# A helical minibinder on the loops of a thioredoxin-like protein

Target, a thioredoxin-like fold domain-containing protein from an unclassified Hyphomicrobium: MALSIAPVRALVDLETSALPDSRLEVLVVEIDNCIYCGLFRRDVAPTYTTSPRAKSAPMRFVDINAPDVDRLALQAPIDTIPTVLVVENGREVGRIAGYVGPEIFFHSLSQILPDRGP

Starting binder, a helical minibinder of 93 residues: GRSAREELEELRREAGREFPGLAGLSIREIAAAAEGDSHAKFYLKRALRAIIERHGDESDELREIRREARKKPSLSFREVRAFLAAAEEALAQ

Computed backbone of the complex, before any changes:
């Protein structure tokens, strides 16, 4: 009886290279008494929270002065409020600085997190 | 160029103009007073980033603070307080 031990390694390699378990977050950096932060929460958050994308990239709100923001690996200083950060495992992979409306926000977000479906 | 003393004095005056509750305070007093004001904290973090870069070699303590600040692009407010305290002490000598 011949013993063959290929191809378990090939399956493991495929699973390892294809693992889509990155931890994405959409962090909305805000500050108190911020008119545009309030508009963002009113205009964008309800729509985003019910979207399919929210499951893989949950939206959370964080104050600019929170220690959590200090621990992020940012690509640049945050100089505009609100600023939306797309974060993967604590590292910034994209940002949308400022808020001018939901249509521009969702368009900008799609450039950072492209739709995977048709 | 401008000395650390000159830049910090200008920062003190600008902070007082932007935030009336900070007017007339010393550098050390400004950090403590800003603790309860999110906008003042955000302003100080942005304003001090450039000063730390330009003047962080004026004492061993400031150099250490600049080294830590360079590990990321944004300052924490803890770093703001540390820099202002060290700068005030160095300038008093």
């Amino acid at each position: 009886m011949a013993l063959s031990i290929a191809p378990v390694r090939a399956l493991v390699d495929l699973e390892t290279s294809a693992l889509p378990d990155s931890r994405l977050e959409v962090l909305v950096v805000e500050i108190d008494n911020c008119i545009y932060c309030g508009l963002f929460r009113r205009d964008v958050a309800p729509t985003y929270t019910t979207s399919p994308r929210a499951k893989s990239a949950p939206m959370r709100f964080v104050d600019i002065n929170a220690p959590d923001v200090d621990r992020l690996a940012l690509q640049a200083p945050i100089d505009t409020i609100p600023t939306v950060l797309v974060v993967e495992n604590g590292r910034e992979v994209g940002r949308i600085a400022g808020y001018v409306g939901p249509e521009i926000f969702f368009h900008s977000l799609s450039q950072i997190l492209p739709d995977r479906g048709p | 160029g401008r000395s650390a003393r000159e830049e910090l004095e200008e920062l003190r005056r600008e902070a007082g103009r932007e935030f009336p509750g900070l007017a007339g305070l010393s550098i050390r007093e400004i950090a403590a007073a800003a603790e309860g004001d999110s906008h003042a904290k955000f302003y100080l973090k942005r304003a001090l980033r450039a000063i730390i870069e330009r003047h962080g070699d004026e004492s061993d303590e400031l150099r250490e603070i600049r080294r830590e600040a360079r590990k990321k692009p944004s300052l924490s407010f803890r770093e703001v307080r540390a820099f202002l305290a060290a700068a005030e002490e160095a300038l008093a000598q």

The site on the target is made mostly of loops: I31, D32 and N33 in one stretch, I64 and N65 in another, and L74 through I81 in a third, with V69 and D70 on a neighboring helix. It is a largely nonpolar surface with acidic residues set into it.

The starting binder meets this surface chiefly with its third helix. Its F42 sits among the target's I31, I64, I78, D79 and I81. Around it, S38 and H39 rest on I31; the backbone of S38 hydrogen-bonds to N65, and the side chain of H39 to the backbone of D32. K41 lies against N65, K45 hydrogen-bonds to N65 and to the backbone of I64, R46 covers D79, and R49 covers P77. Beyond the helix, the loop residue P73 nestles against L74, A76 and P77. Structures and outcomes alike are computed, not measured: whether a replacement helps, harms or leaves binding unchanged is a model's judgment.

Each variant below is built on the template, the best design so far, and compared with it.

1. With S26G + H39Q + P73R, the association of this binder with the target is predicted to deteriorate greatly, and the template stays. S26 is a loop residue without a steady target contact. H39 rests on the target's I31 and hydrogen-bonds to the backbone of D32; P73 sits against L74, A76 and P77. The model finds no reliable placement for the variant, so its new contacts cannot be read. One plausible factor is size, since a long arginine replaces a compact proline, but the three replacements are not separated.

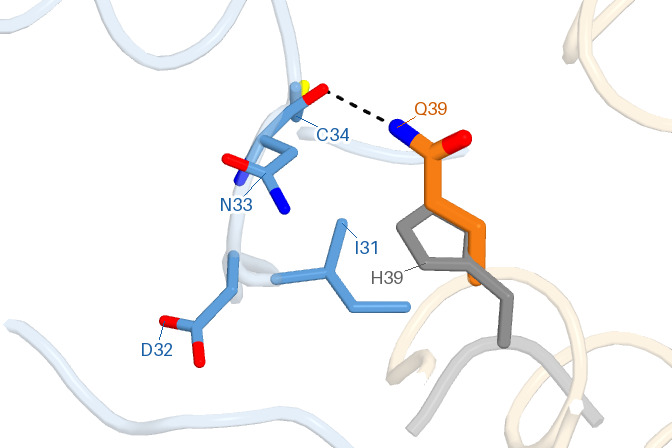
H39Q near the target's I31, D32, N33 and C34, with the old side chain in gray, the new one in orange and the target's residues in blue. Here and below, any dashes link polar atoms that lie close in one sampled model; the description keeps to bonds found in a majority of the models.

2. I51L + V80T, applied to this binder, is predicted to yield a tighter binder of the target, and both replacements are carried forward. Residue 51 is on helix 3 and residue 80 on helix 5, and neither has a steady target contact before or after. Elsewhere, the binder's S74 gains a hydrogen bond to the target's D70, while K45 loses its bond to the backbone of I64 but keeps the one to N65. The new polar contact at D70 may contribute, though one bond is gained as another is lost.

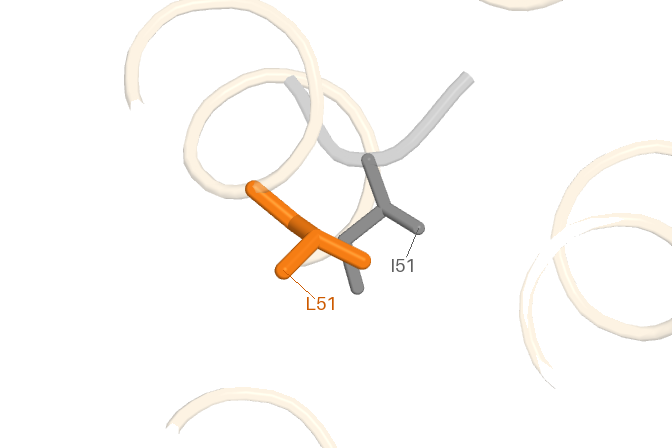
I51L on helix 3 of the binder, with no target residue close enough to be drawn.

3. The binder bearing G21Q + G36S + Y43F is predicted to engage the target more tightly than the template does, and becomes the new template. Q21 lies in a loop, S36 on helix 2 and F43 on helix 3. None of the three positions has a steady target contact, before or after, and no other contact changes. The interface therefore does not explain the gain; an effect on the binder's own fold is possible, but not shown.

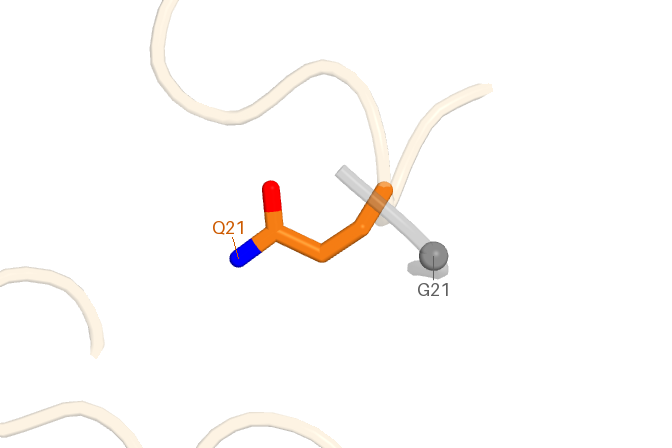
G21Q in a loop of the binder, with no target residue close enough to be drawn.

4. The E18L + D60E + A69I + K72Y variant is predicted to bind the target better, and all four replacements are carried forward. Residue 18 is on helix 1, and residues 60 and 69 are on helix 4; all three are clear of the target. Only the loop residue K72 comes near it, grazing D70, and Y72 gives up even that. Losing a positive charge beside an acidic residue would not be expected to help, so the contacts leave this gain unexplained.

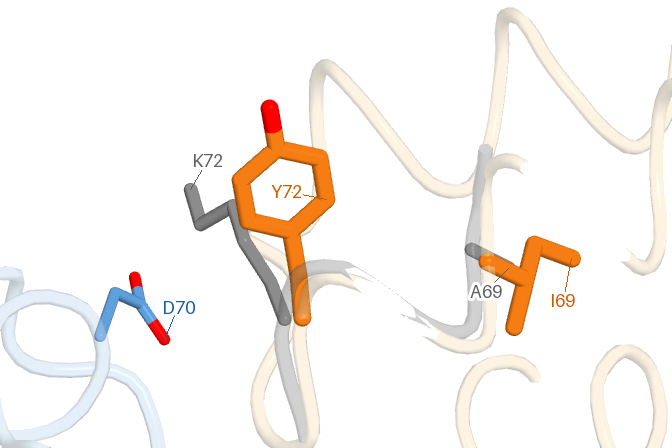
K72Y and A69I, with the target's D70.

5. With R46H + S76Y, the association of this binder with the target is predicted to deteriorate greatly, and the template stays. On helix 3, R46 lies over the target's D79; in the loop, S76 only grazes D70. No dependable pose emerges for the variant. Histidine is shorter than arginine and usually carries less positive charge, which may weaken the pairing with acidic D79, but the share owed to Y76 is unknown.

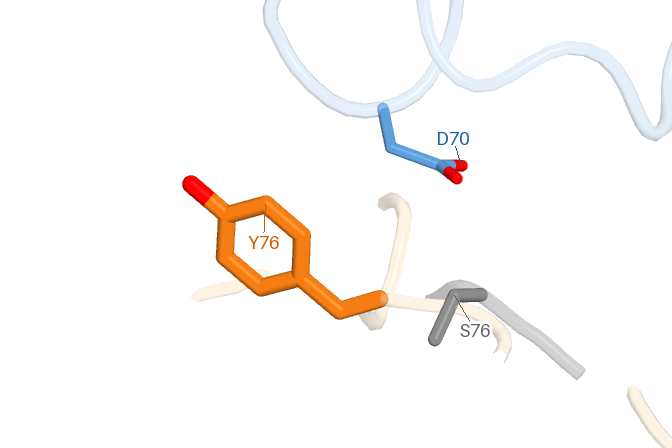
S76Y beside the target's D70, with the variant laid onto the pose of the earlier design.

6. H39L + K45N + R46T + L75N, applied to this binder, is predicted to yield a much looser binder of the target, and is not carried forward. Three of these residues face the target from helix 3: H39 at I31 and the backbone of D32, K45 at N65, and R46 at D79. L75, in the loop, merely grazes D70. The variant has no trustworthy pose. Together the replacements remove two positive charges and a polar ring from the helix, a likely but unproven source of the loss.

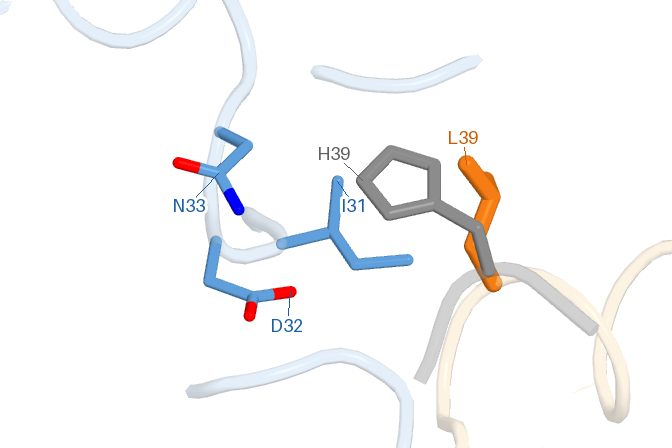
H39L near the target's I31, D32 and N33, with the variant laid onto the pose of the earlier design.

7. The binder bearing S38G + K45Q + L75I + S76Q is predicted to engage the target far less tightly than the template does, so the template stays. Here the binder shifts on the target. G38 only grazes I31 and N65, where S38 had rested on I31 and held N65 through its backbone. Q45 keeps the hydrogen bond to N65, I75 still grazes D70, and Q76 gains a firmer contact and a hydrogen bond there. H39 moves to N33 and C34, bonding to the backbone of N33, while F42 loses I78. The added polar contacts evidently do not compensate, perhaps because nonpolar contact is lost at F42.

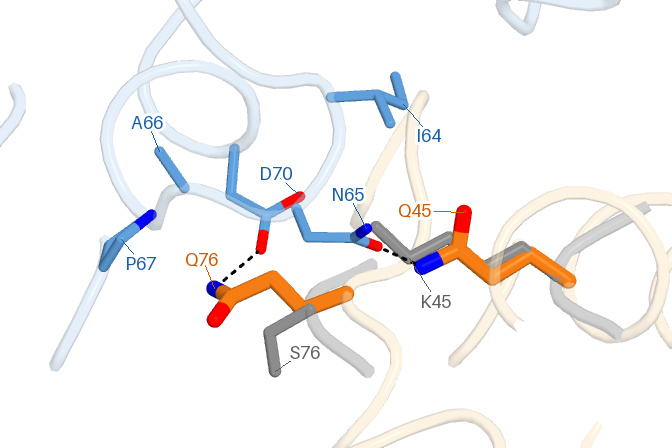
S76Q and K45Q near the target's I64, N65, A66, P67 and D70, with the old binder laid onto the new pose.

8. The H39N + I69L + Y72K variant is predicted to bind the target worse, and the template stays. N39 keeps both contacts of H39, resting on the target's I31 and bonding to the backbone of D32. Positions 69 and 72 have no steady target contact either way. The listed contacts thus do not account for the loss. Asparagine is smaller than histidine and lacks its ring, which may matter, but the other two replacements could be responsible instead.

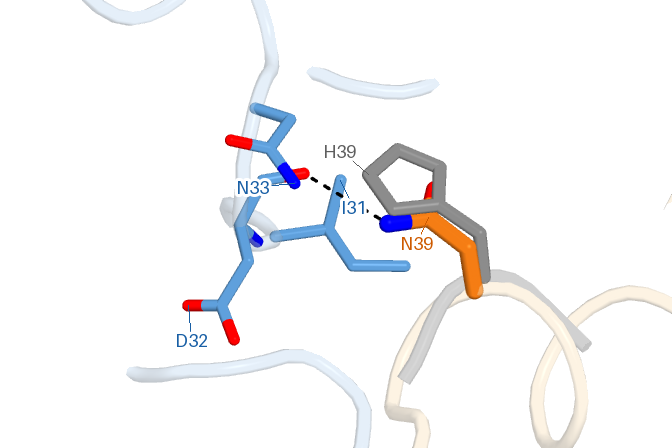
H39N near the target's I31, D32 and N33.

9. With R49E + P73K + S74N + L75I, the association of this binder with the target is predicted to deteriorate greatly, and the template is retained. E49 only grazes the target's P77, which R49 had covered. K73 touches L74, Q75 and A76 but leaves P77. N74 keeps the bond to D70, adds one to the backbone of V69 and reaches L74, while I75 grazes D70 as L75 did. K45 also loses its bond to N65. The shorter, acidic side chain at 49 probably covers P77 poorly, though the replacements cannot be ranked.

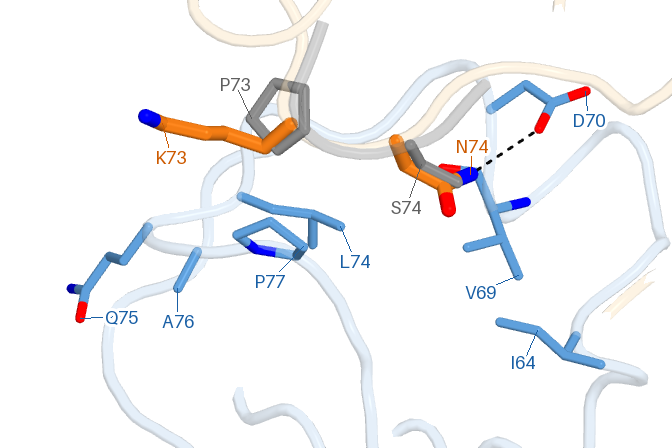
P73K and S74N near the target's I64, V69, D70, L74, Q75, A76 and P77.

10. R46N + S74L, applied to this binder, is predicted to yield a looser binder of the target, and neither replacement is kept. N46 still rests on the target's D79, but without arginine's charge. L74 spreads over I64, V69 and L74, whereas S74 had touched V69 and hydrogen-bonded to D70. Nearby, P73 loses P77. Leucine cannot form that side-chain hydrogen bond, so its wider nonpolar contact may come at too high a price.

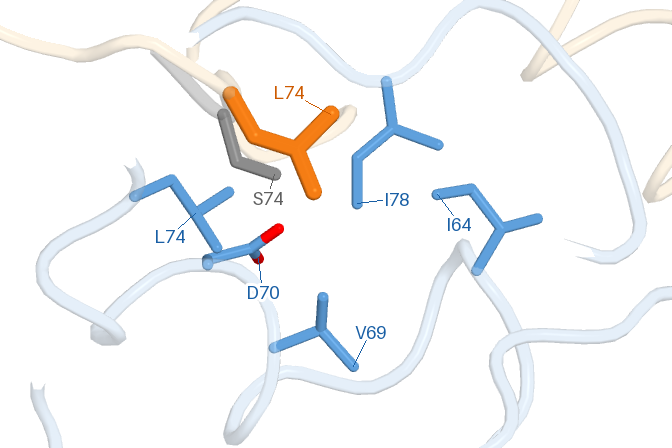
S74L near the target's I64, V69, D70, L74 and I78.

11. The binder bearing S38E + F42Y + R49Q + S76R is predicted to engage the target far less tightly than the template does, and is set aside. S38 rests on the target's I31, with its backbone bonded to N65; F42 fills the space among I31, I64, I78, D79 and I81; R49 covers P77; S76 grazes D70. No reliable pose is found for the variant. Y42 brings a polar hydroxyl into a mostly nonpolar setting, and this may contribute, but three other positions change with it.

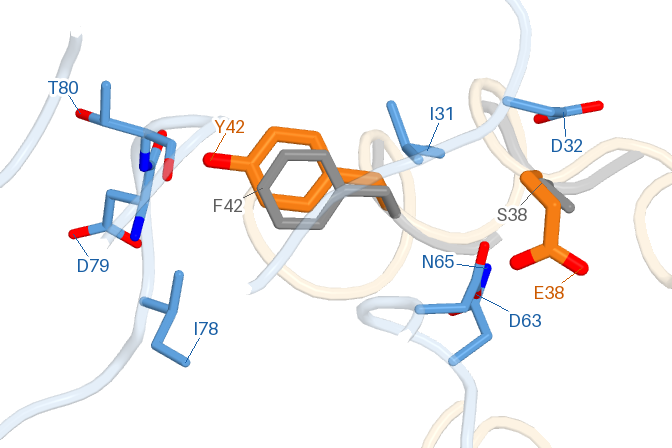
F42Y and S38E near the target's I31, D32, D63, N65, I78, D79 and T80, with the variant laid onto the pose of the earlier design.

12. The K45S + R46H + S74Y variant is predicted to bind the target much worse, and the template stands. K45 hydrogen-bonds to the target's N65, R46 covers D79, and S74 touches V69 while bonding to D70. The model cannot place the variant with confidence. Tyrosine is far bulkier than serine, so crowding at 74 is one possibility; the loss of lysine's charge and reach at 45 is another.

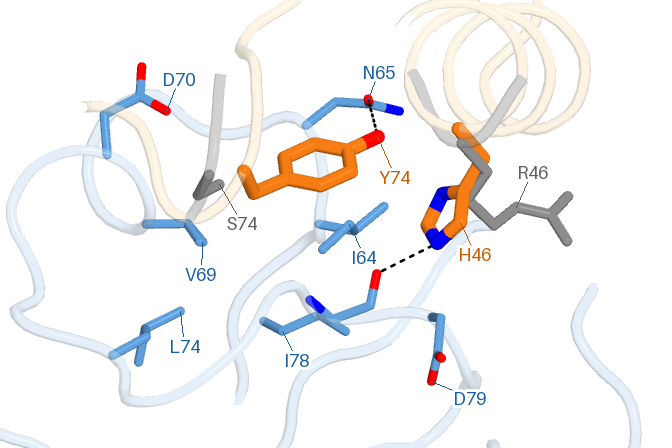
S74Y and R46H near the target's I64, N65, V69, D70, L74, I78 and D79.

13. With F42D + L75K, the association of this binder with the target is predicted to deteriorate greatly, and the template stays. F42 has the broadest contact in the interface, touching the target's I31, I64, I78, D79 and I81, whereas L75 only grazes D70. The variant has no dependable pose. A small, charged aspartate is a poor match for three isoleucines and the acidic D79, which probably explains much of the loss.

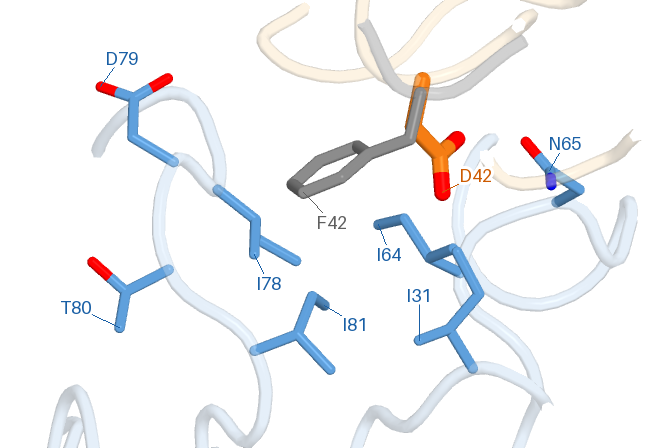
F42D near the target's I31, I64, N65, I78, D79, T80 and I81, with the variant laid onto the pose of the earlier design.

14. F42I + S76N, applied to this binder, is predicted to yield a much looser binder of the target, and is not carried forward. I42 remains nonpolar but is smaller than phenylalanine and has no ring; N76 replaces a serine that only grazes the target's D70. Again no trustworthy pose results. Greasiness alone may not suffice at 42, where an aromatic ring seems to be wanted.

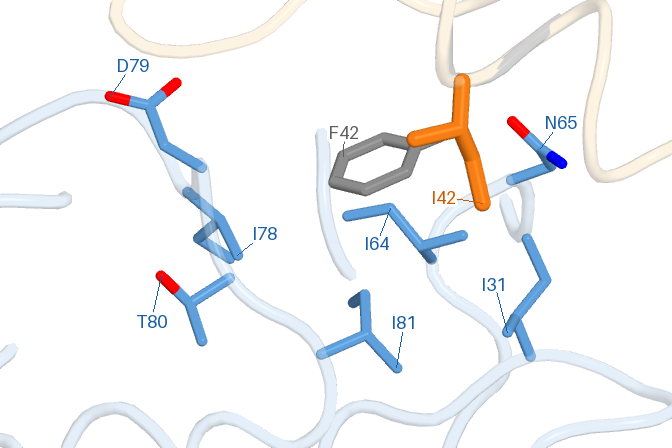
F42I near the target's I31, I64, N65, I78, D79, T80 and I81, with the variant laid onto the pose of the earlier design.

15. The binder bearing F42W + L75M is predicted to engage the target less tightly than the template does, which therefore stays. W42 holds I31, I64, D79 and I81, adds T80, and hydrogen-bonds to the backbone of I78. M75 grazes the target's R9 and D70. Around them, R46 loses D79, and S74 exchanges its bond to D70 for one to the backbone of V69 while touching L74; S76 now rests on D70. Tryptophan is larger than phenylalanine, and accommodating it may disturb these neighbors.

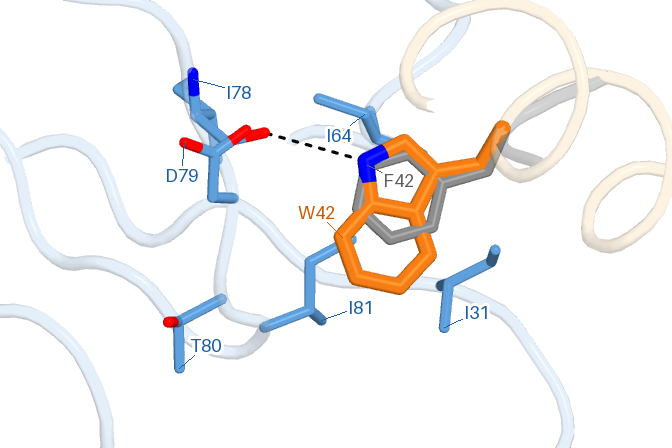
F42W near the target's I31, I64, I78, D79, T80 and I81, with the old binder laid onto the new pose.

16. The K45N + P73M variant is predicted to bind the target much worse, and the template is unchanged. K45 hydrogen-bonds to the target's N65, and P73 sits against L74, A76 and P77. The variant cannot be placed reliably. Methionine is nonpolar, as proline is, but longer and more flexible, so compactness may count at 73; asparagine also removes the charge at 45, and the two effects are not separated.

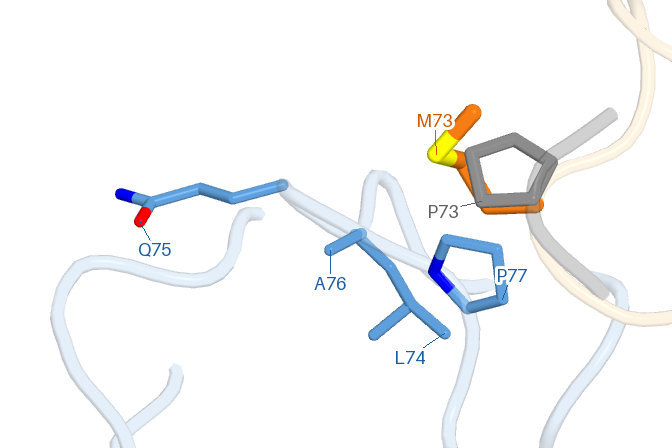
P73M near the target's L74, Q75, A76 and P77.

The overall best is the template established by E18L + D60E + A69I + K72Y, which also carries I51L + V80T and G21Q + G36S + Y43F. It is predicted to bind far better than the starting design, with a confidently modelled interface: GRSAREELEELRREAGRLFPQLAGLSIREIAAAAESDSHAKFFLKRALRALIERHGDESEELREIRREIRKYPSLSFRETRAFLAAAEEALAQ

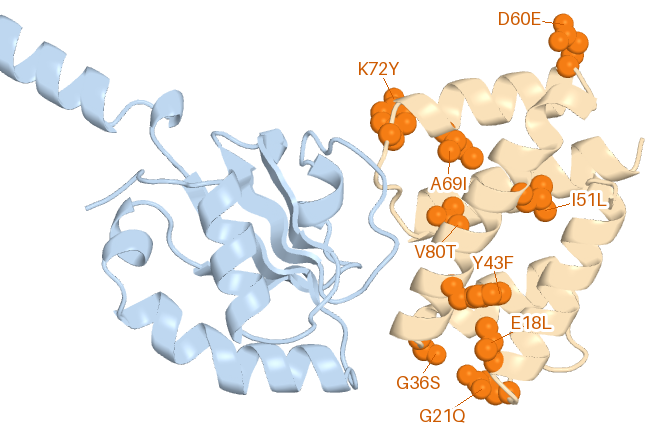
The whole final complex, with the target in pale blue, the binder in pale orange and the side chains that differ from the start as orange spheres.

What this target wants, as far as the predictions show, is a helix centered on one aromatic residue and flanked by positive charge. At 42 they favor phenylalanine: aspartate, isoleucine, tyrosine and tryptophan all fare worse, each alongside other replacements. At 46, arginine beside the target's D79 is favored over histidine, threonine and asparagine. At 45, lysine is favored over asparagine, glutamine and serine, and at 49, arginine over glutamate and glutamine. Histidine at 39 outperforms glutamine, leucine and asparagine, and serine at 38 outperforms glycine and glutamate. K41 is never varied, so its contact with N65 remains untested.

In the loop, the predictions favor compact residues: proline at 73 over arginine, lysine and methionine, and serine at 74 over asparagine, leucine and tyrosine. Positions 75 and 76 lie at the edge, and every replacement there arrives with others in a losing variant, so they teach little on their own.

The predictions advise against acidic side chains at 38, 42 and 49, bulk at 74, and trading the central phenylalanine for extra polar contacts. None of these lessons rests on a single replacement tested alone. All the predicted gains come from groups of replacements largely away from the target, so the favored course is to leave the contact residues alone and refine the rest of the binder.